# Substitutions in a minibinder against a putative quinol monooxygenase

The target was a putative quinol monooxygenase from *Phenylobacterium* sp.

Target sequence: MGIGLVVRLKVHPGKGPEFEAAFARQAAGVRANEKGNKLYQLVRSREDKDVYVVMELYDGEADLAVHRDAPHMVENRGVIGPLVAERLGFEIFDAC

Starting binder sequence: SKKLKIVEEFVLKFVKEFKESGDKEEAFKEFRKELDKLLTNLGLSSSVRLEISAFVDMLFDYPGDNDEKVTKEFFKELSKKHPNE

Nothing was measured in the laboratory; every structure and outcome was a computational prediction.

## Helix 3 and the following loop

The first mutant changed the binder's aspartate 61 to phenylalanine, glycine 64 to tyrosine and asparagine 66 to tyrosine. Asp61, on helix 3, had formed a salt bridge with target Arg77. In the loop, Gly64 had grazed the target, and Asn66 had hydrogen-bonded to the backbone of target Arg87. The mutant came out far behind the starting design in the prediction. Phe61 and Tyr64 found packing partners, but Tyr66 made no lasting contact, suggesting that aromatic bulk compensated poorly for the lost polar bonds.

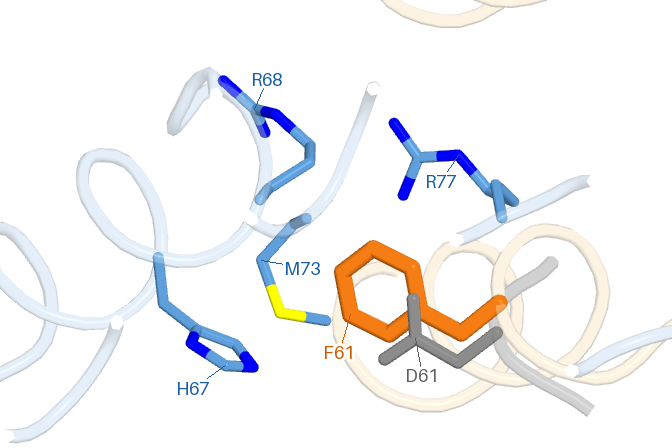
Aspartate 61 to phenylalanine, with the old side chain gray, the new one orange and target His67, Arg68, Met73 and Arg77 blue. Dashes in these pictures mark polar contacts in a single prediction; the description keeps to bonds found in a majority of the models.

Next came phenylalanine 55 to methionine, glycine 64 to glutamate and aspartate 67 to arginine. Binder Phe55 had rested on target Phe90, while Asp67, on helix 4, had paired with target Arg87. The prediction placed this mutant far behind the current lead, still the starting design. Met55 kept the Phe90 contact, but neither Glu64 nor Arg67 engaged the target steadily. Reversing the charge beside Arg87 probably contributed.

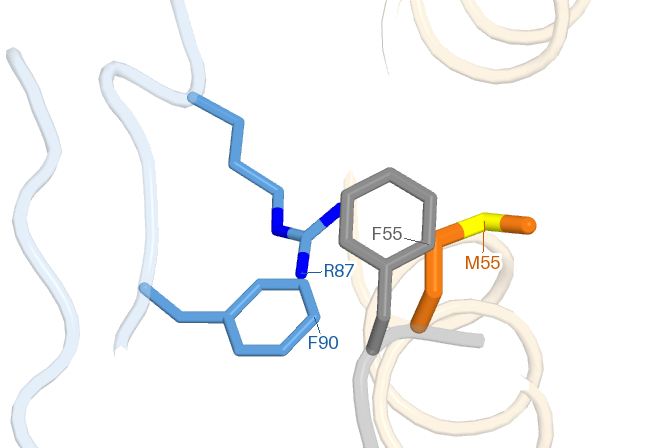
Phenylalanine 55 to methionine, beside target Arg87 and Phe90.

Within helix 3, alanine 54 to glutamate was combined with phenylalanine 55 to serine and phenylalanine 60 to tyrosine. Ala54 had just reached target Leu5, Phe90 and Ile92; the phenylalanines had touched target Phe90 and Arg77, respectively. This design also came out far behind. Ser55 and Tyr60 kept those partners, while Glu54 pressed against target Leu64, Phe90 and Ile92, a nonpolar setting likely to disfavor a carboxylate.

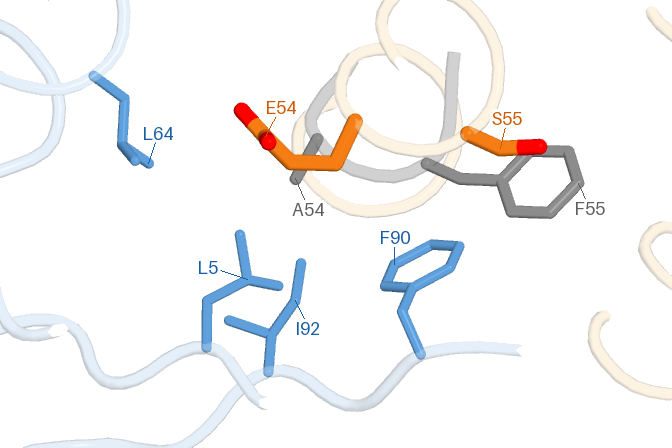
Alanine 54 to glutamate and phenylalanine 55 to serine, with target Leu5, Leu64, Phe90 and Ile92.

Glutamate 51 to proline and aspartate 57 to glutamine altered the same helix, where Glu51 had touched target Ile92 and Asp57 had formed a salt bridge with target Arg68. The pair fell behind in the prediction. Both replacements kept their neighbors, but Gln57 could not form the bridge. That loss, or helical strain from proline, may have outweighed a new salt bridge between binder Arg32 and target Asp69.

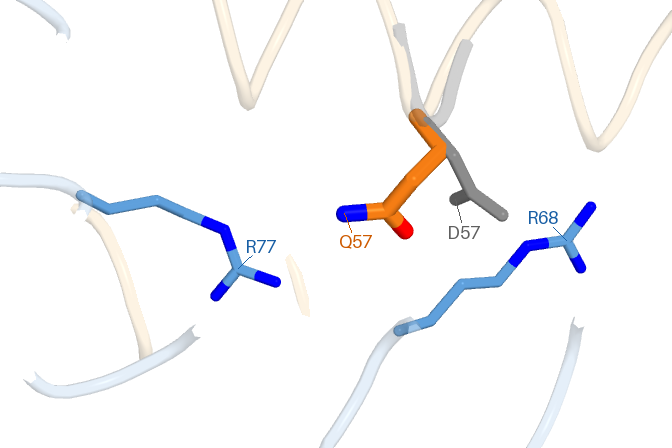
Aspartate 57 to glutamine, near target Arg68 and Arg77.

Another mutant carried glutamate 25 to leucine, on helix 2, with aspartate 61 to proline and asparagine 66 to leucine. Both acids had paired with target Arg77, and Asn66 had bonded to the target backbone. It came out far behind the current lead. No reliable binding arrangement was predicted, so contacts could not explain the result, although removing both acidic partners of Arg77 was a plausible cause.

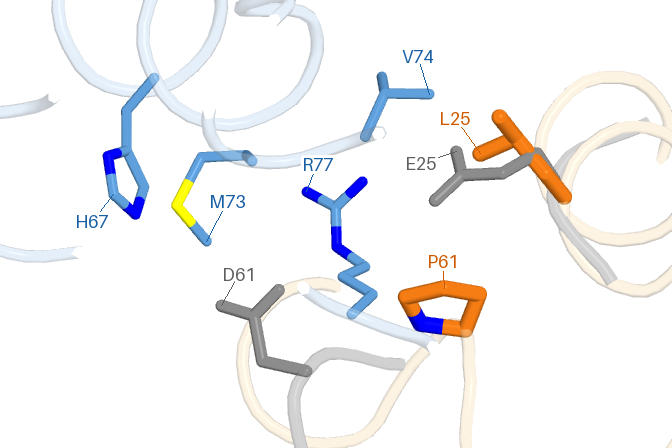
Aspartate 61 to proline and glutamate 25 to leucine, superimposed on the earlier design's pose, with target His67, Met73, Val74 and Arg77.

## The target strand bearing Arg87 and Phe90

Phenylalanine 55 to valine was tested with methionine 58 to tryptophan and aspartate 65 to tryptophan. Phe55 had touched target Phe90, Met58 had lain against target Val7, Arg87 and Phe90, and Asp65 had shared a backbone hydrogen bond with target Ala85. The prediction left this combination far behind. Trp58 retained the methionine's partners and added target Gly89, but binder Tyr62 lost its packing against Arg87. The larger rings may have displaced the loop.

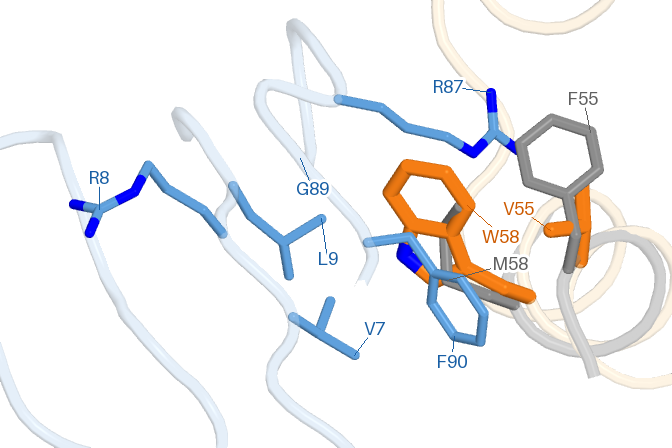
Methionine 58 to tryptophan and phenylalanine 55 to valine, with target Val7, Arg87, Gly89 and Phe90.

Phenylalanine 55 to leucine and asparagine 66 to aspartate replaced one residue touching target Phe90 and another touching target Glu86 and Arg87. This mutant came out about level with the current lead and was not carried forward. Leu55 still met Phe90. Asp66 kept the backbone hydrogen bond and gained a salt bridge with Arg87, perhaps offset by repulsion from Glu86. Binder Asp57 also lost its bridge to target Arg68, suggesting that this pairing was not indispensable.

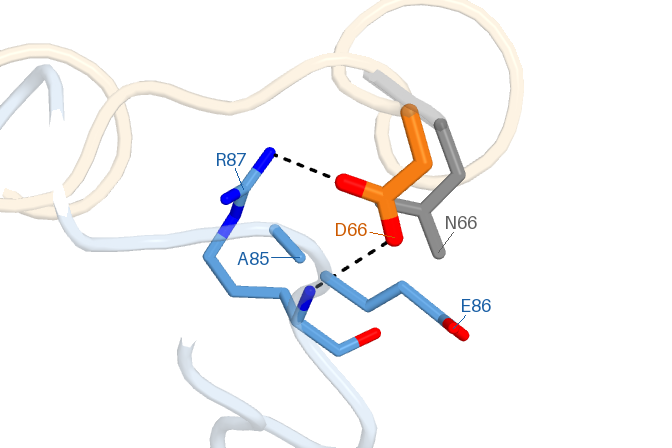
Asparagine 66 to aspartate, beside target Ala85, Glu86 and Arg87.

## The pocket at target Leu9 and its surroundings

The following mutant changed phenylalanine 60 to glutamine and tyrosine 62 to phenylalanine. Phe60 had leaned on target Arg77, while Tyr62 had reached from the loop to target Val7, Leu9, Ile80, Val84 and Arg87. It came out ahead in the prediction and became the current lead, carrying both substitutions forward. Phe62 settled against target Leu9, Phe23, Val54 and Ile80 and preserved the backbone hydrogen bond to Arg87. Gln60 still touched Arg77, and binder Ser53 gained a hydrogen bond to target Arg68. Removing the hydroxyl probably suited the nonpolar pocket, although neither substitution was tested alone.

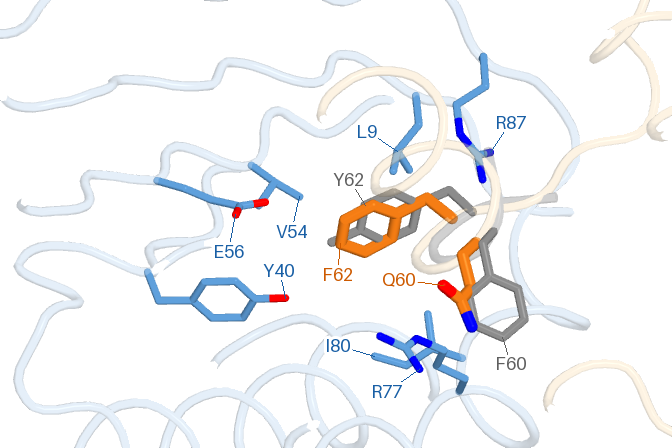
Tyrosine 62 to phenylalanine and phenylalanine 60 to glutamine, with target Leu9, Val54, Arg77, Ile80 and Arg87.

On this background, leucine 59 to asparagine accompanied glutamine 60 to arginine and glycine 64 to asparagine. Leu59 and Gly64 had only brushed the target around Arg87, and Gln60 had touched target Arg77. The result fell behind the current lead. Both asparagines engaged Arg87, but Arg60 put a positive charge beside Arg77, and binder Asp65 lost its backbone bond to target Ala85. These costs may have exceeded the gains.

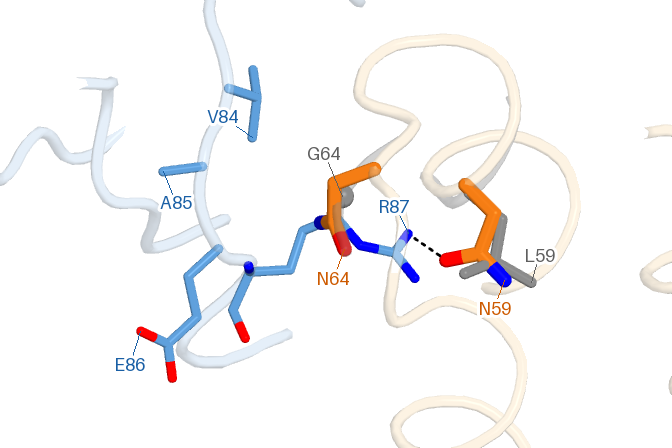
Glycine 64 to asparagine and leucine 59 to asparagine, with target Val84, Ala85, Glu86 and Arg87.

Arginine 32 to aspartate, aspartate 61 to glutamate and proline 63 to tryptophan were introduced together. Arg32, on helix 2, had lain beside target Arg68, Asp61 had bonded to target His67 and Arg77, and Pro63 had touched target Gly81. In the prediction, the mutant came out far behind. Asp32 gained a salt bridge with Arg68, and Trp63 reached target Pro82. Glu61, however, gave up the Arg77 bridge, bonding to target Gln26, Tyr40 and His67 while remaining near target Glu56. The longer acid may have been poorly placed.

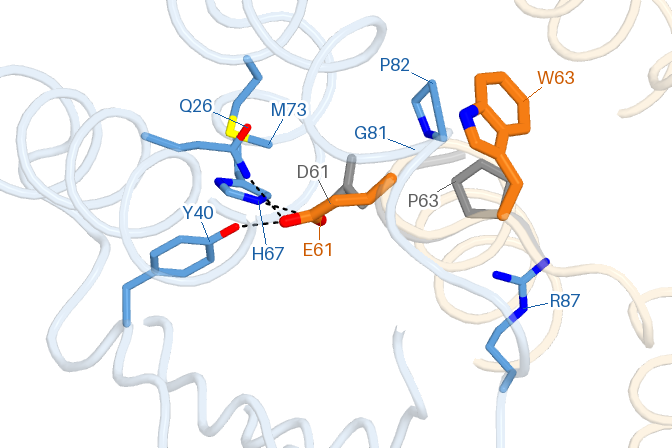
Aspartate 61 to glutamate and proline 63 to tryptophan, with target Gln26, Tyr40, His67, Gly81 and Pro82.

Glutamate 51 to histidine and glutamine 60 to valine changed residues that had touched target Ile92 and Arg77, respectively. The prediction put this mutant roughly even with the current lead, which was retained. Both contacts persisted, suggesting that neither required a specific polar group.

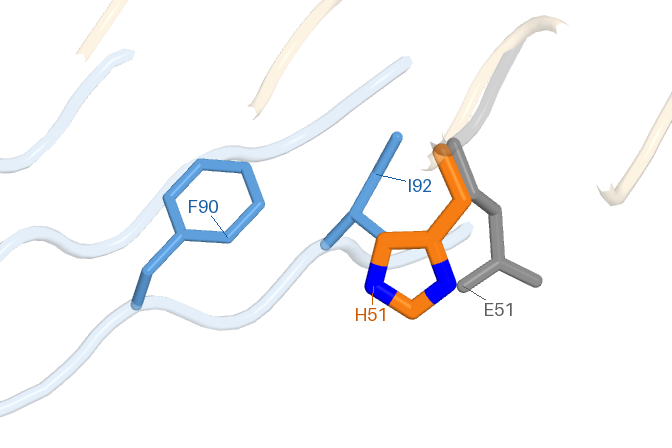
Glutamate 51 to histidine, beside target Phe90 and Ile92.

A further mutant combined arginine 32 to glutamine, phenylalanine 62 to glutamate and glycine 64 to glutamate. Arg32 had touched target Arg68, Phe62 had occupied the pocket, and Gly64 had skimmed the surface nearby. It came out far behind. Glu62 kept the backbone bond to target Arg87 but none of the ring's packing, and Glu64 scarcely reached the target. A charged group was probably a poor substitute in this hydrophobic site.

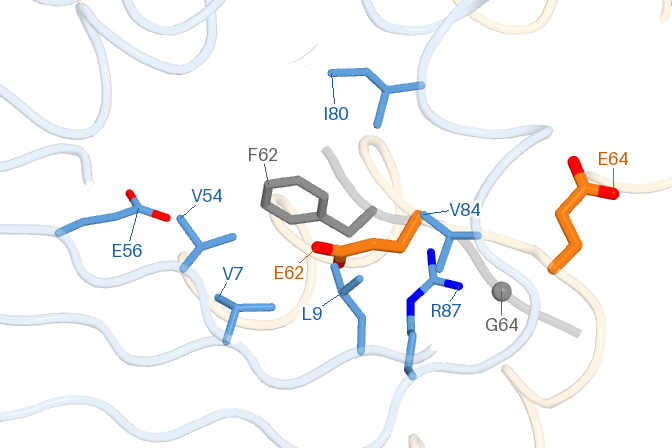
Phenylalanine 62 to glutamate and glycine 64 to glutamate, with target Leu9, Val54, Glu56, Ile80 and Arg87.

Glutamate 25 to isoleucine was then joined with phenylalanine 62 to histidine and aspartate 65 to alanine. The original residues had supplied a salt bridge to target Arg77, the pocket packing and a backbone bond to target Ala85. This design, too, landed far behind in the prediction. The bridge and the Ala85 bond disappeared, and His62 packed only against target Leu9. Any of these losses could have mattered.

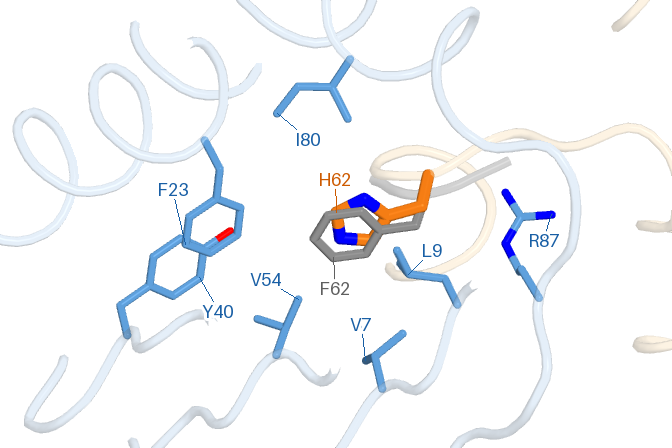
Phenylalanine 62 to histidine, with target Leu9, Phe23, Val54, Ile80 and Arg87.

Phenylalanine 62 to histidine recurred alongside methionine 58 to proline, altering both the pocket residue and the helix 3 contact with target Val7, Arg87 and Phe90. The mutant came out far behind the current lead. Pro58 made a backbone bond to Arg87 but lost the methionine's packing, and His62 shifted to target Val84. Reduced hydrophobic contact, possibly with helix distortion, was the likely cause.

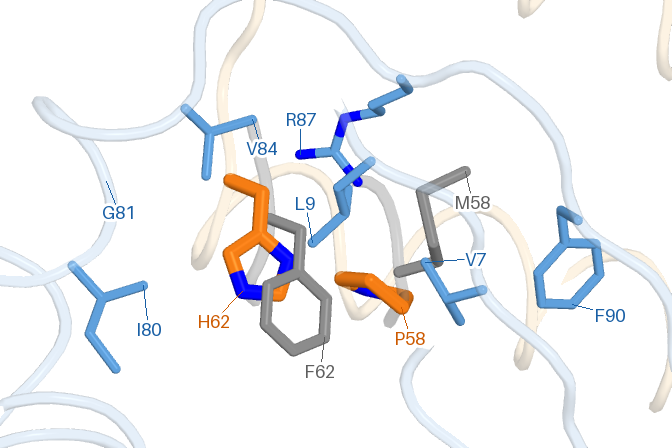
Phenylalanine 62 to histidine and methionine 58 to proline, with target Val7, Leu9, Val84, Arg87 and Phe90.

## The face of helix 3 and the edge of the loop

Phenylalanine 55 to glutamine, aspartate 57 to asparagine and glutamine 60 to arginine replaced partners of target Phe90, Arg68 and Arg77, respectively. The prediction set this mutant far behind. Gln55 hardly met Phe90, and Asn57 lacked the salt bridge to Arg68. Arg60 paired with target Asp69 but stayed near the positive Arg77, so its gain apparently could not offset the other changes.

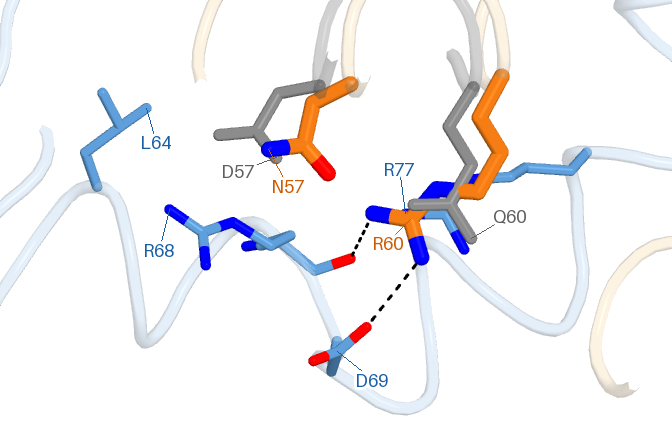
Glutamine 60 to arginine and aspartate 57 to asparagine, with target Leu64, Arg68, Asp69 and Arg77.

Alanine 54 to valine was combined with phenylalanine 55 to histidine and glycine 64 to lysine. Phe55 had rested on target Phe90, whereas Ala54 had only grazed target Leu5, Phe90 and Ile92, as Gly64 had target Val84, Ala85 and Arg87. This mutant came out ahead in the prediction and became the current lead. Binder Val54 now packed against the residues alanine had grazed, and His55 kept the Phe90 contact. Lys64 lay along Val84 and Ala85 and hydrogen-bonded to the backbone of target Gly81 and Val84. Filling these loosely occupied sites probably helped, though individual contributions were not separated.

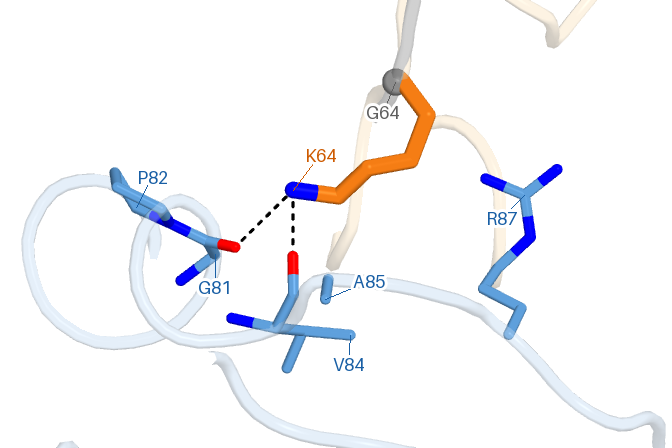
Glycine 64 to lysine, with the old binder superimposed on the new pose, beside target Gly81, Pro82, Val84, Ala85 and Arg87.

## The complete interface

The best design overall carried alanine 54 to valine, phenylalanine 55 to histidine, phenylalanine 60 to glutamine, tyrosine 62 to phenylalanine and glycine 64 to lysine. It came out ahead of the starting design, with a confidently predicted interface.

Final binder sequence: SKKLKIVEEFVLKFVKEFKESGDKEEAFKEFRKELDKLLTNLGLSSSVRLEISVHVDMLQDFPKDNDEKVTKEFFKELSKKHPNE

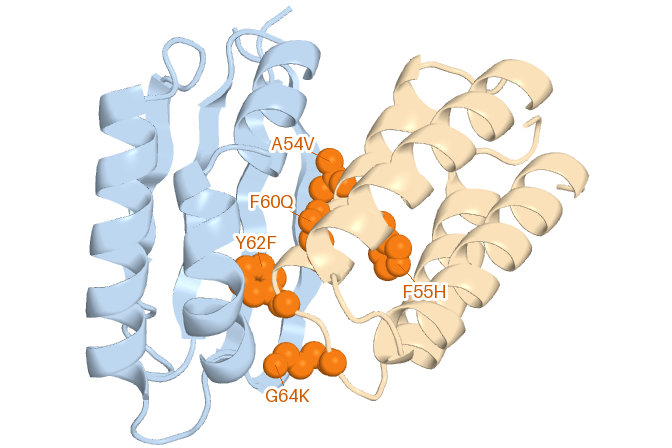
The final complex, with the target pale blue, the binder pale orange and side chains that differ from the start as orange spheres.

Because substitutions were always grouped, preferences at single positions remained inferences. The predictions favored a hydrophobic center on the binder: Phe62 against target Leu9, Met58 against target Val7 and Phe90, and Leu50 and a compact Val54 around target Ile92. Phenylalanine, leucine and histidine all appeared acceptable at binder position 55. Around this center, they favored keeping acids opposite the target's arginines, with binder Glu25 and Asp61 facing Arg77, Asp57 facing Arg68 and Asp67 facing Arg87. The favored loop carried a lysine at position 64, long enough to reach the target backbone.

Binder positions 51 and 60 tolerated some variety. The predictions disfavored designs with proline in helix 3, an acid at 54 or 64, glutamate or histidine at 62, tryptophan at 58, arginine at 60 or 67, or any tested replacement of Asp61.